# Sequence changes in a minibinder designed against UBC9

The target was the SUMO-conjugating enzyme UBC9.

Target sequence: MSGIALSRLAQERKAWRKDHPFGFVAVPTKNPDGTMNLMNWECAIPGKKGTPWEGGLFKLRMLFKDDYPSSPPKCKFEPPLFHPNVYPSGTVCLSILEEDKDWRPAITIKQILLGIQELLNEPNIQDPAQAEAYTIYCRGQSQASASCPALCSVSLGACVDGRR

Starting binder sequence: MERAYEIIRERGYPGSEEAIEKLKLAAKLLSEEDQEKLTLYVELLGEEKFGEFIDFLLQGRSTENIVTFIKLEVRNFSDEGPKDYFQ

Structure prediction before any mutation:
């Protein structure tokens, strides 16, 4: 167990407890003996106000490796979220969560959660992780006129568990 | 939980009565321990975050989602000393 990972995660927890975007939750799990497990966090992301996701609260788990912050956490929606950039397992496909793409050690848990919230409403059609949700999103996008660009998000949102 | 509702009324944020009704529904699904933690959370919540709390309750969330938020937030709040949380 790397002392660097635990030290960084302790800093992240202190910062999160002091100040975080309201509605977002990020809390370490507990080991069977009741002690804190900094390598496994229970998180929740509110749907962004003014979008079809508003009112939702989407639970996900962050799993950190011993070499964190050199490697990103694995972020998994539990239950799996029906979304073009979420694998059927629930794992989020996002470039800042890929060590070989845009992950940087300075990226914080707050930045990750805000990025995932934005991804919900702005799917990356260049990196589909799930064929069925991708197909539905693309159909809604092709049906959307210039006067109704939100139809794509509404179509996907109507399929998502935890939406209204 | 009556103390939490009193605080919400006293602060007078728009939508407070509707927010109290949503909290009453959530409280039916919370343990007595979680209700006590939520009351302390509301007591210690600063004015800036208080408005955000009320708005969160009024954003069309199901009772289940409000309960989920509360259970997780009070753990984050209470596990290492509630007063340190709002420093």

Every structure and binding outcome described here was predicted by computation, not measured.

## Phe69→Ser

The first candidate put serine in place of binder Phe69, a helix 5 residue that rested against the target's Phe22, Gly23 and Val25. Here the change sharply lowered predicted binding.

The binder could no longer be placed on UBC9 with confidence. A small, polar serine probably could not cover the nonpolar patch that the ring had buried. The starting design remained the parent sequence, the best so far and the basis for the next candidate.

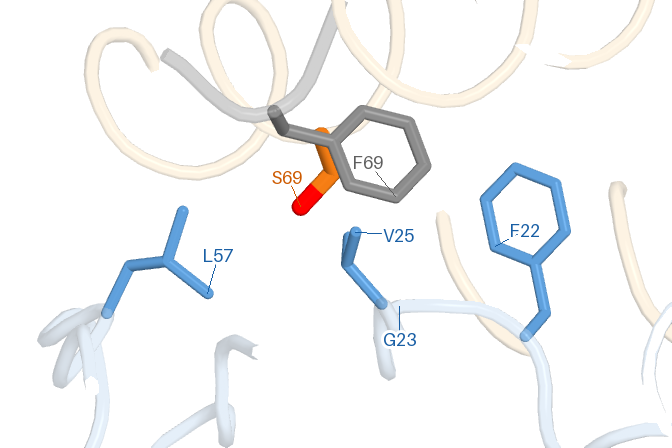
Phe69→Ser beside target Phe22, Gly23, Val25 and Leu57, with the old side chain gray, the new one orange and target residues blue. These views use one predicted model apiece and draw its polar contacts as dashes; the text goes by what most predictions agree on, which may be fewer bonds.

## Arg75→Asp and Asn76→Trp

Two neighbors in helix 5 changed together. Binder Arg75 had formed a salt bridge with target Glu42, Asn76 had hydrogen-bonded to target Arg13, Arg17 and Ala26, and both had touched target Val27. The predicted outcome was a loss of affinity.

Asp75 found no steady partner, while Trp76 lay against target Trp16, Arg17, His20 and Val27. Binder Phe77 and Gly81 lost their backbone hydrogen bonds to Arg17. Charge repulsion near Glu42 or crowding by tryptophan could have been responsible, and neither change was kept.

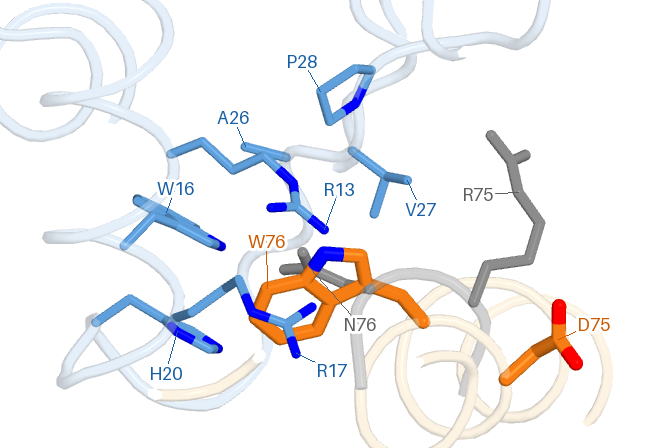
Arg75→Asp and Asn76→Trp with target residues including Arg13, Trp16, Arg17, His20 and Val27.

## Glu80→Met

Glu80, in the binder's tail after helix 5, had made salt bridges with target Arg13 and Arg17 and leaned on target Met36. In this model, methionine appeared to leave the binder much worse at binding UBC9.

No reliable arrangement of the complex emerged, so there were no new contacts to explain the result. A long, nonpolar side chain may have been poorly suited to a spot beside charged arginines. The parent sequence stood.

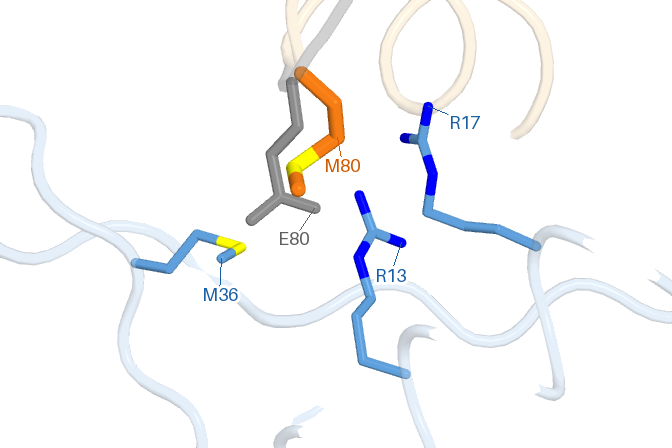
Glu80→Met near target Arg13, Arg17 and Met36.

## Tyr85→Pro

Farther along the tail, binder Tyr85 had lain against target Arg17. Here proline lowered predicted binding.

Pro85 made no lasting contact, and others disappeared too, including the hydrogen bonds from binder Asn76 to target Ala26 and from binder Gly81 to target Arg17. Removing the ring while restricting the backbone plausibly unsettled the tail. The change was dropped.

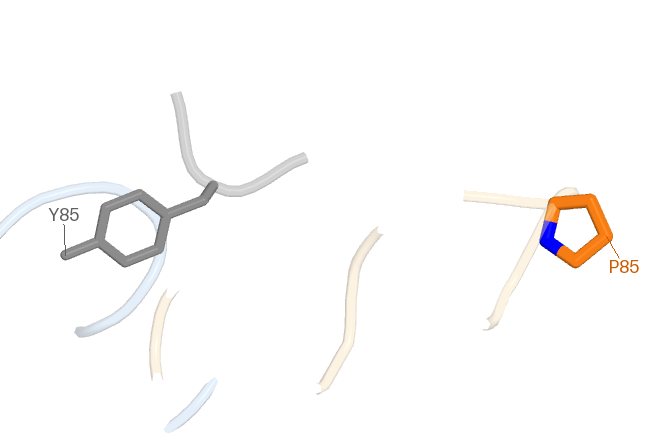
Tyr85→Pro, with the old binder laid onto the new pose and no target residue near enough to draw.

## Gly60→Lys and Leu72→Tyr

Binder Gly60, in the loop before helix 5, had only grazed target Gly55, while Leu72, within the helix, had contacted target Val25 and Glu42. For this pair, the prediction was weaker affinity.

Lys60 brushed target Glu54 and Gly55, and Tyr72 kept leucine's partners. However, binder Arg61 lost its hydrogen bond to target Gly56, and binder Thr68 parted from target Lys59. The larger ring might have shifted the helix, but its effect could not be separated from that of lysine. Both were discarded.

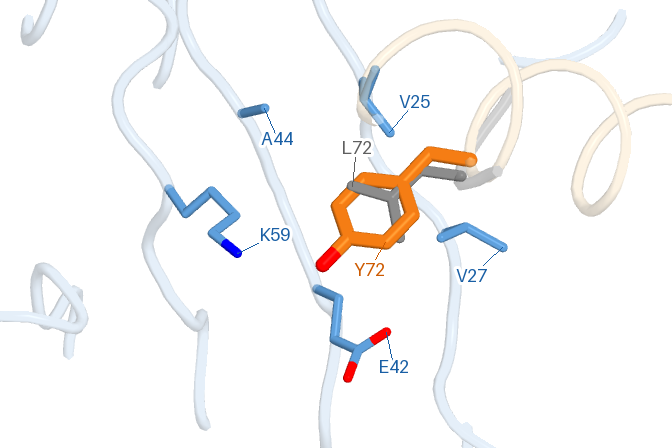
Leu72→Tyr among target Val25, Val27, Glu42, Ala44 and Lys59.

## Lys83→Ser and Tyr85→Phe

In the binder's tail, Lys83 had no consistent partner, whereas Tyr85 had rested on target Arg17. In this model, serine and phenylalanine together appeared to make the binder worse at binding.

The binder's position became uncertain, leaving the cause unclear. Tyrosine's hydroxyl may have mattered, or lysine may have helped the tail indirectly. The parent sequence was retained.

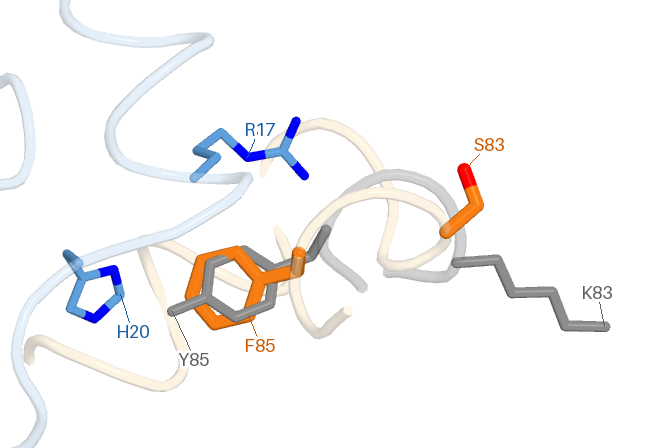
Lys83→Ser and Tyr85→Phe near target Arg17 and His20.

## Glu80→Gly

This candidate removed the side chain of binder Glu80, which had paired with target Arg13 and Arg17 and touched Met36. Here the change greatly raised predicted binding.

Gly80 hydrogen-bonded to Arg17 through its backbone, and the backbone of binder Asp79 gained bonds to both arginines. Binder Phe86 settled against target His20, although binder Glu73 lost its hydrogen bond to that histidine. Glycine allows backbone angles that other residues disfavor, so it probably let the tail turn its carbonyl oxygens toward the arginines. That would explain the contrast with methionine, which removed the charge without adding this freedom. The candidate became the parent sequence.

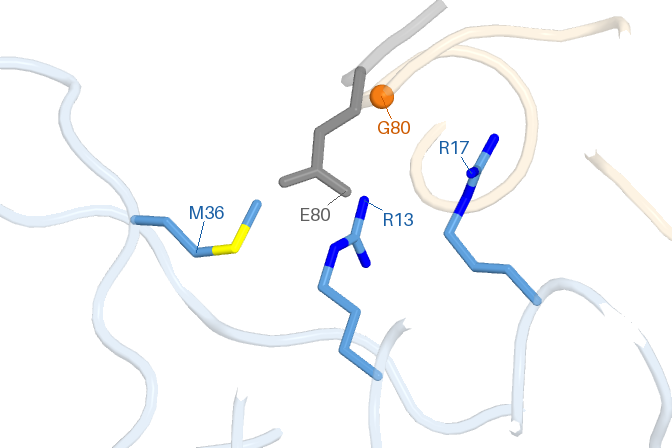
Glu80→Gly near target Arg13, Arg17 and Met36.

## Pro82→Ile

Binder Pro82 had made only glancing contact with target Arg17. The predicted outcome of placing isoleucine there was a large loss of affinity.

Ile82 touched Arg17 just as lightly, but binder Gly80 and Phe86 lost their backbone hydrogen bonds to it, and binder Tyr85 came away from target His20. Proline's ring likely held the tail in a shape that positioned its neighbors. Pro82 stayed.

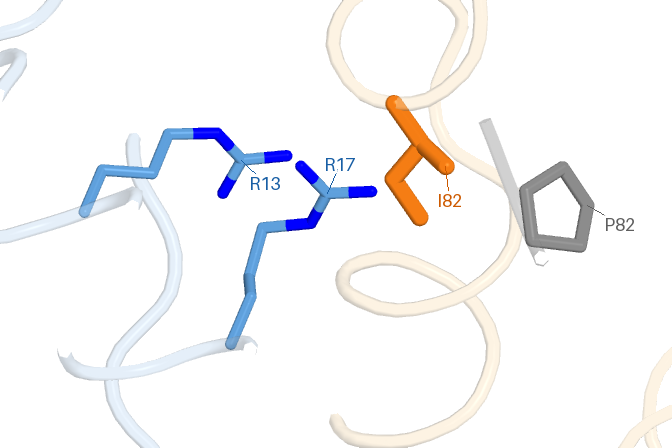
Pro82→Ile near target Arg13 and Arg17, with the old binder laid onto the new pose.

## Asn76→Ala and Gly81→Asp

The side chain of binder Asn76 had hydrogen-bonded to target Arg13 and Ala26 and touched Val27, while the backbones of Asn76 and Gly81 had bonded to target Arg17. In this model, the two changes appeared to leave the binder better at binding UBC9.

Ala76 and Asp81 preserved those backbone bonds, and Ala76 still met Val27. Asparagine's side-chain bonds were gone, as were other contacts, including the salt bridge between binder Lys49 and target Asp19, so the contacts did not explain the gain. Alanine may have stabilized the helix, or aspartate may have complemented the nearby arginines. Both changes entered the parent sequence.

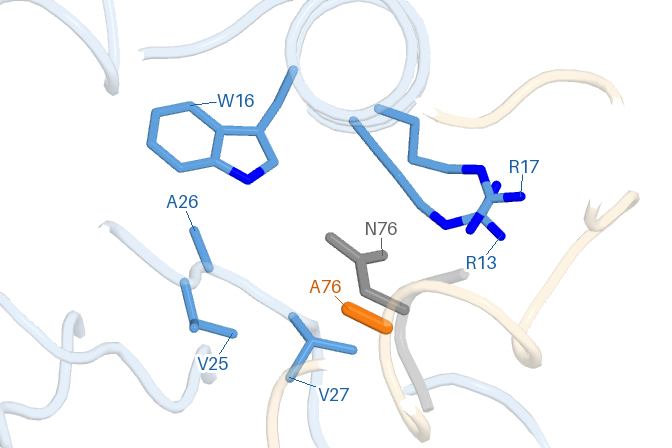
Asn76→Ala with target Arg13, Trp16, Arg17, Val25, Ala26 and Val27.

## Gly60→Thr

Threonine next replaced binder Gly60, at the fringe of target Gly55. Here predicted binding held about steady.

Thr60 still only skimmed Gly55. Binder Arg75 regained contact with target Val27, but binder Phe56 left target Gly23, and binder Arg61 lost hydrogen bonds to target Gly55 and Gly56. The short side chain apparently added little useful surface, and it was not adopted.

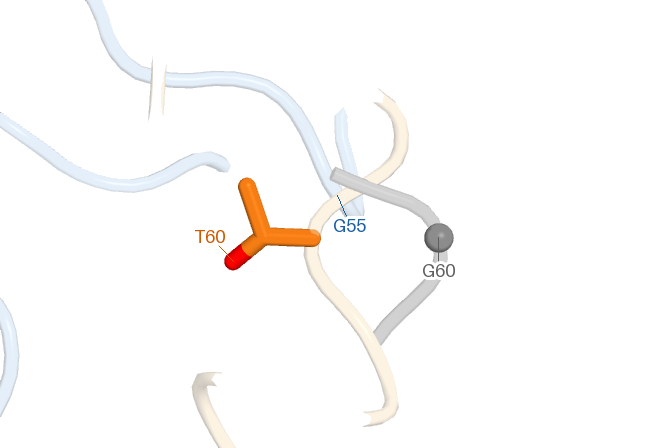
Gly60→Thr beside target Gly55, with the old binder laid onto the new pose.

## Asp84→Pro

Asp84, in the binder's tail, had lightly touched target Arg17 and Lys18. For proline at this position, the prediction was a steep fall in affinity.

Those faint contacts persisted, but binder Phe86 lost its backbone bond with Arg17 and its contact with target His20. Binder Arg75 also lost a hydrogen bond to target Pro28. Proline probably forced a backbone shape that misplaced the end of the tail. The parent sequence kept Asp84.

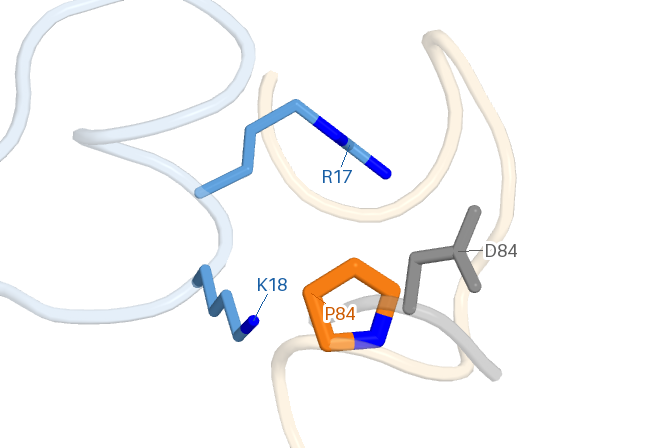
Asp84→Pro near target Arg17 and Lys18.

## Asp81→Met

Binder Asp81 had hydrogen-bonded to target Arg17 through its backbone. In this model, methionine appeared to make the binder far worse at binding.

The prediction gave no dependable placement for the binder. Glycine and aspartate, both accommodated here, are common in tight turns, so methionine may have disfavored the local bend. It also removed a negative charge near Arg17. The change was set aside.

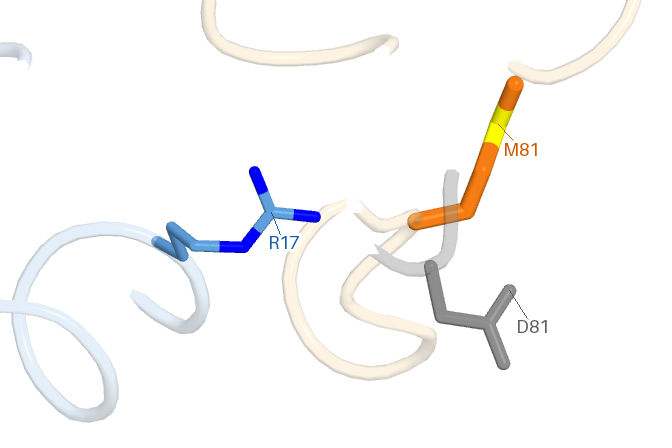
Asp81→Met beside target Arg17, with the variant laid onto the earlier design's pose.

## Gly60→Met

This candidate placed methionine at binder Gly60, which had scarcely reached target Gly55. Here the change raised predicted binding.

Met60 packed against Gly55. Its neighbor Arg61 exchanged its earlier hydrogen bonds for one to the backbone of target Glu54 and a backbone-to-backbone bond with Gly55, while binder Phe77 lost its bond to target Arg17. A flexible, nonpolar side chain could plausibly cover the exposed backbone at Gly55 better than short threonine or charged lysine. Met60 joined the parent sequence.

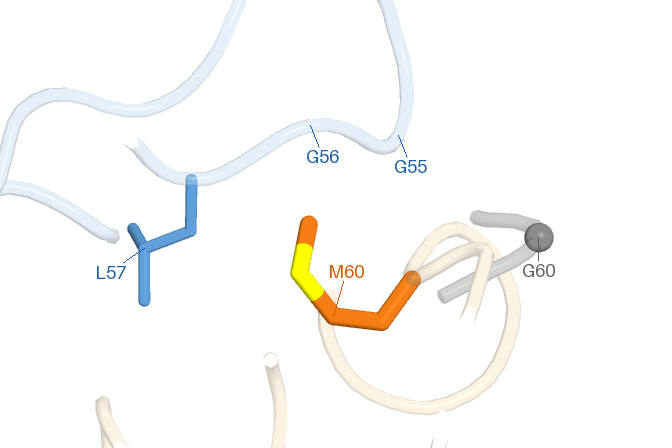
Gly60→Met with target Gly55, Gly56 and Leu57.

## Gln87→Trp

The binder's C-terminal residue, Gln87, had shared a backbone-to-backbone hydrogen bond with target Lys18. The predicted outcome for tryptophan was reduced affinity.

Trp87 lost that bond and merely brushed Lys18. Its bulk may have pulled the chain end out of alignment, so glutamine was retained.

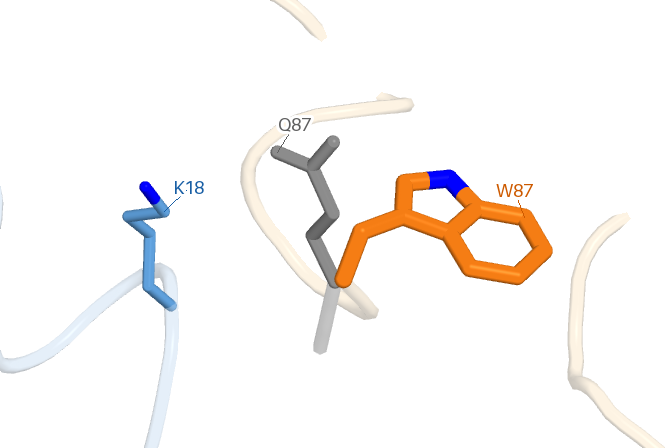
Gln87→Trp beside target Lys18.

## Arg75→Tyr

Binder Arg75 had touched target Val27, hydrogen-bonded to the backbone of Pro28 and formed a salt bridge with Glu42. In this model, tyrosine appeared to leave the binder about as good at binding as before.

Tyr75 lay against target Val27 and Lys30. Binder Phe77 recovered its bond to target Arg17, and binder Asp79 reached Val27. These gains seemingly offset the loss of arginine's polar contacts, and the parent sequence was left unchanged.

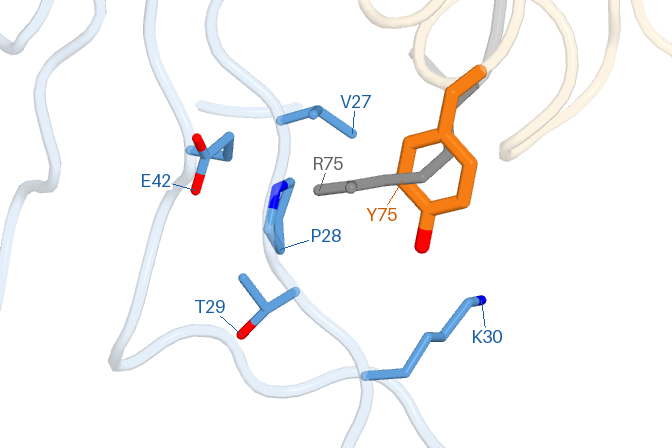
Arg75→Tyr with target Val27, Pro28, Thr29, Lys30 and Glu42.

## The resulting design and what UBC9 favored

The best design carried Gly60→Met, Asn76→Ala, Glu80→Gly and Gly81→Asp. It had a confidently modelled interface and was predicted to bind far better than the starting design.

Final binder sequence: MERAYEIIRERGYPGSEEAIEKLKLAAKLLSEEDQEKLTLYVELLGEEKFGEFIDFLLQMRSTENIVTFIKLEVRAFSDGDPKDYFQ

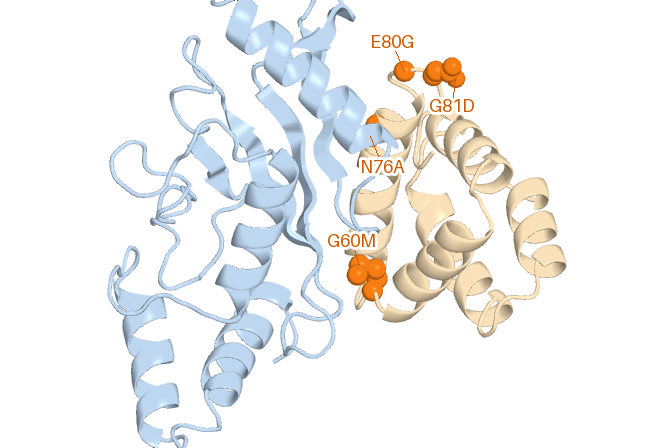
The final complex, with UBC9 pale blue, the binder pale orange and the side chains that differ from the start as orange spheres.

The predictions favored a nonpolar center, with binder Phe53, Phe56, Phe69 and Leu72 covering the patch formed by target Phe22, Gly23 and Val25. Of these, only Phe69 was changed alone, and a small polar replacement was strongly disfavored. At the edge, methionine at binder position 60 suited target Gly55. Position 75 accepted arginine or tyrosine, both long enough to reach target Val27.

Around target Arg13, Arg17 and Lys18, the predictions favored a tail that offered its backbone for hydrogen bonding. In the binder, that meant flexible Gly80, rigid Pro82 and the combination of small Ala76 with acidic Asp81, while aromatic Tyr85 and Phe86 lay against target Arg17 and His20. They argued against methionine at 80 or 81, isoleucine at 82, proline at 84 or 85 and tryptophan at 87. Asp75 with Trp76, Lys60 with Tyr72, and Ser83 with Phe85 were disfavored as pairs. Even tail residues that hardly met UBC9 mattered to predicted binding, probably because they set the path of the backbone.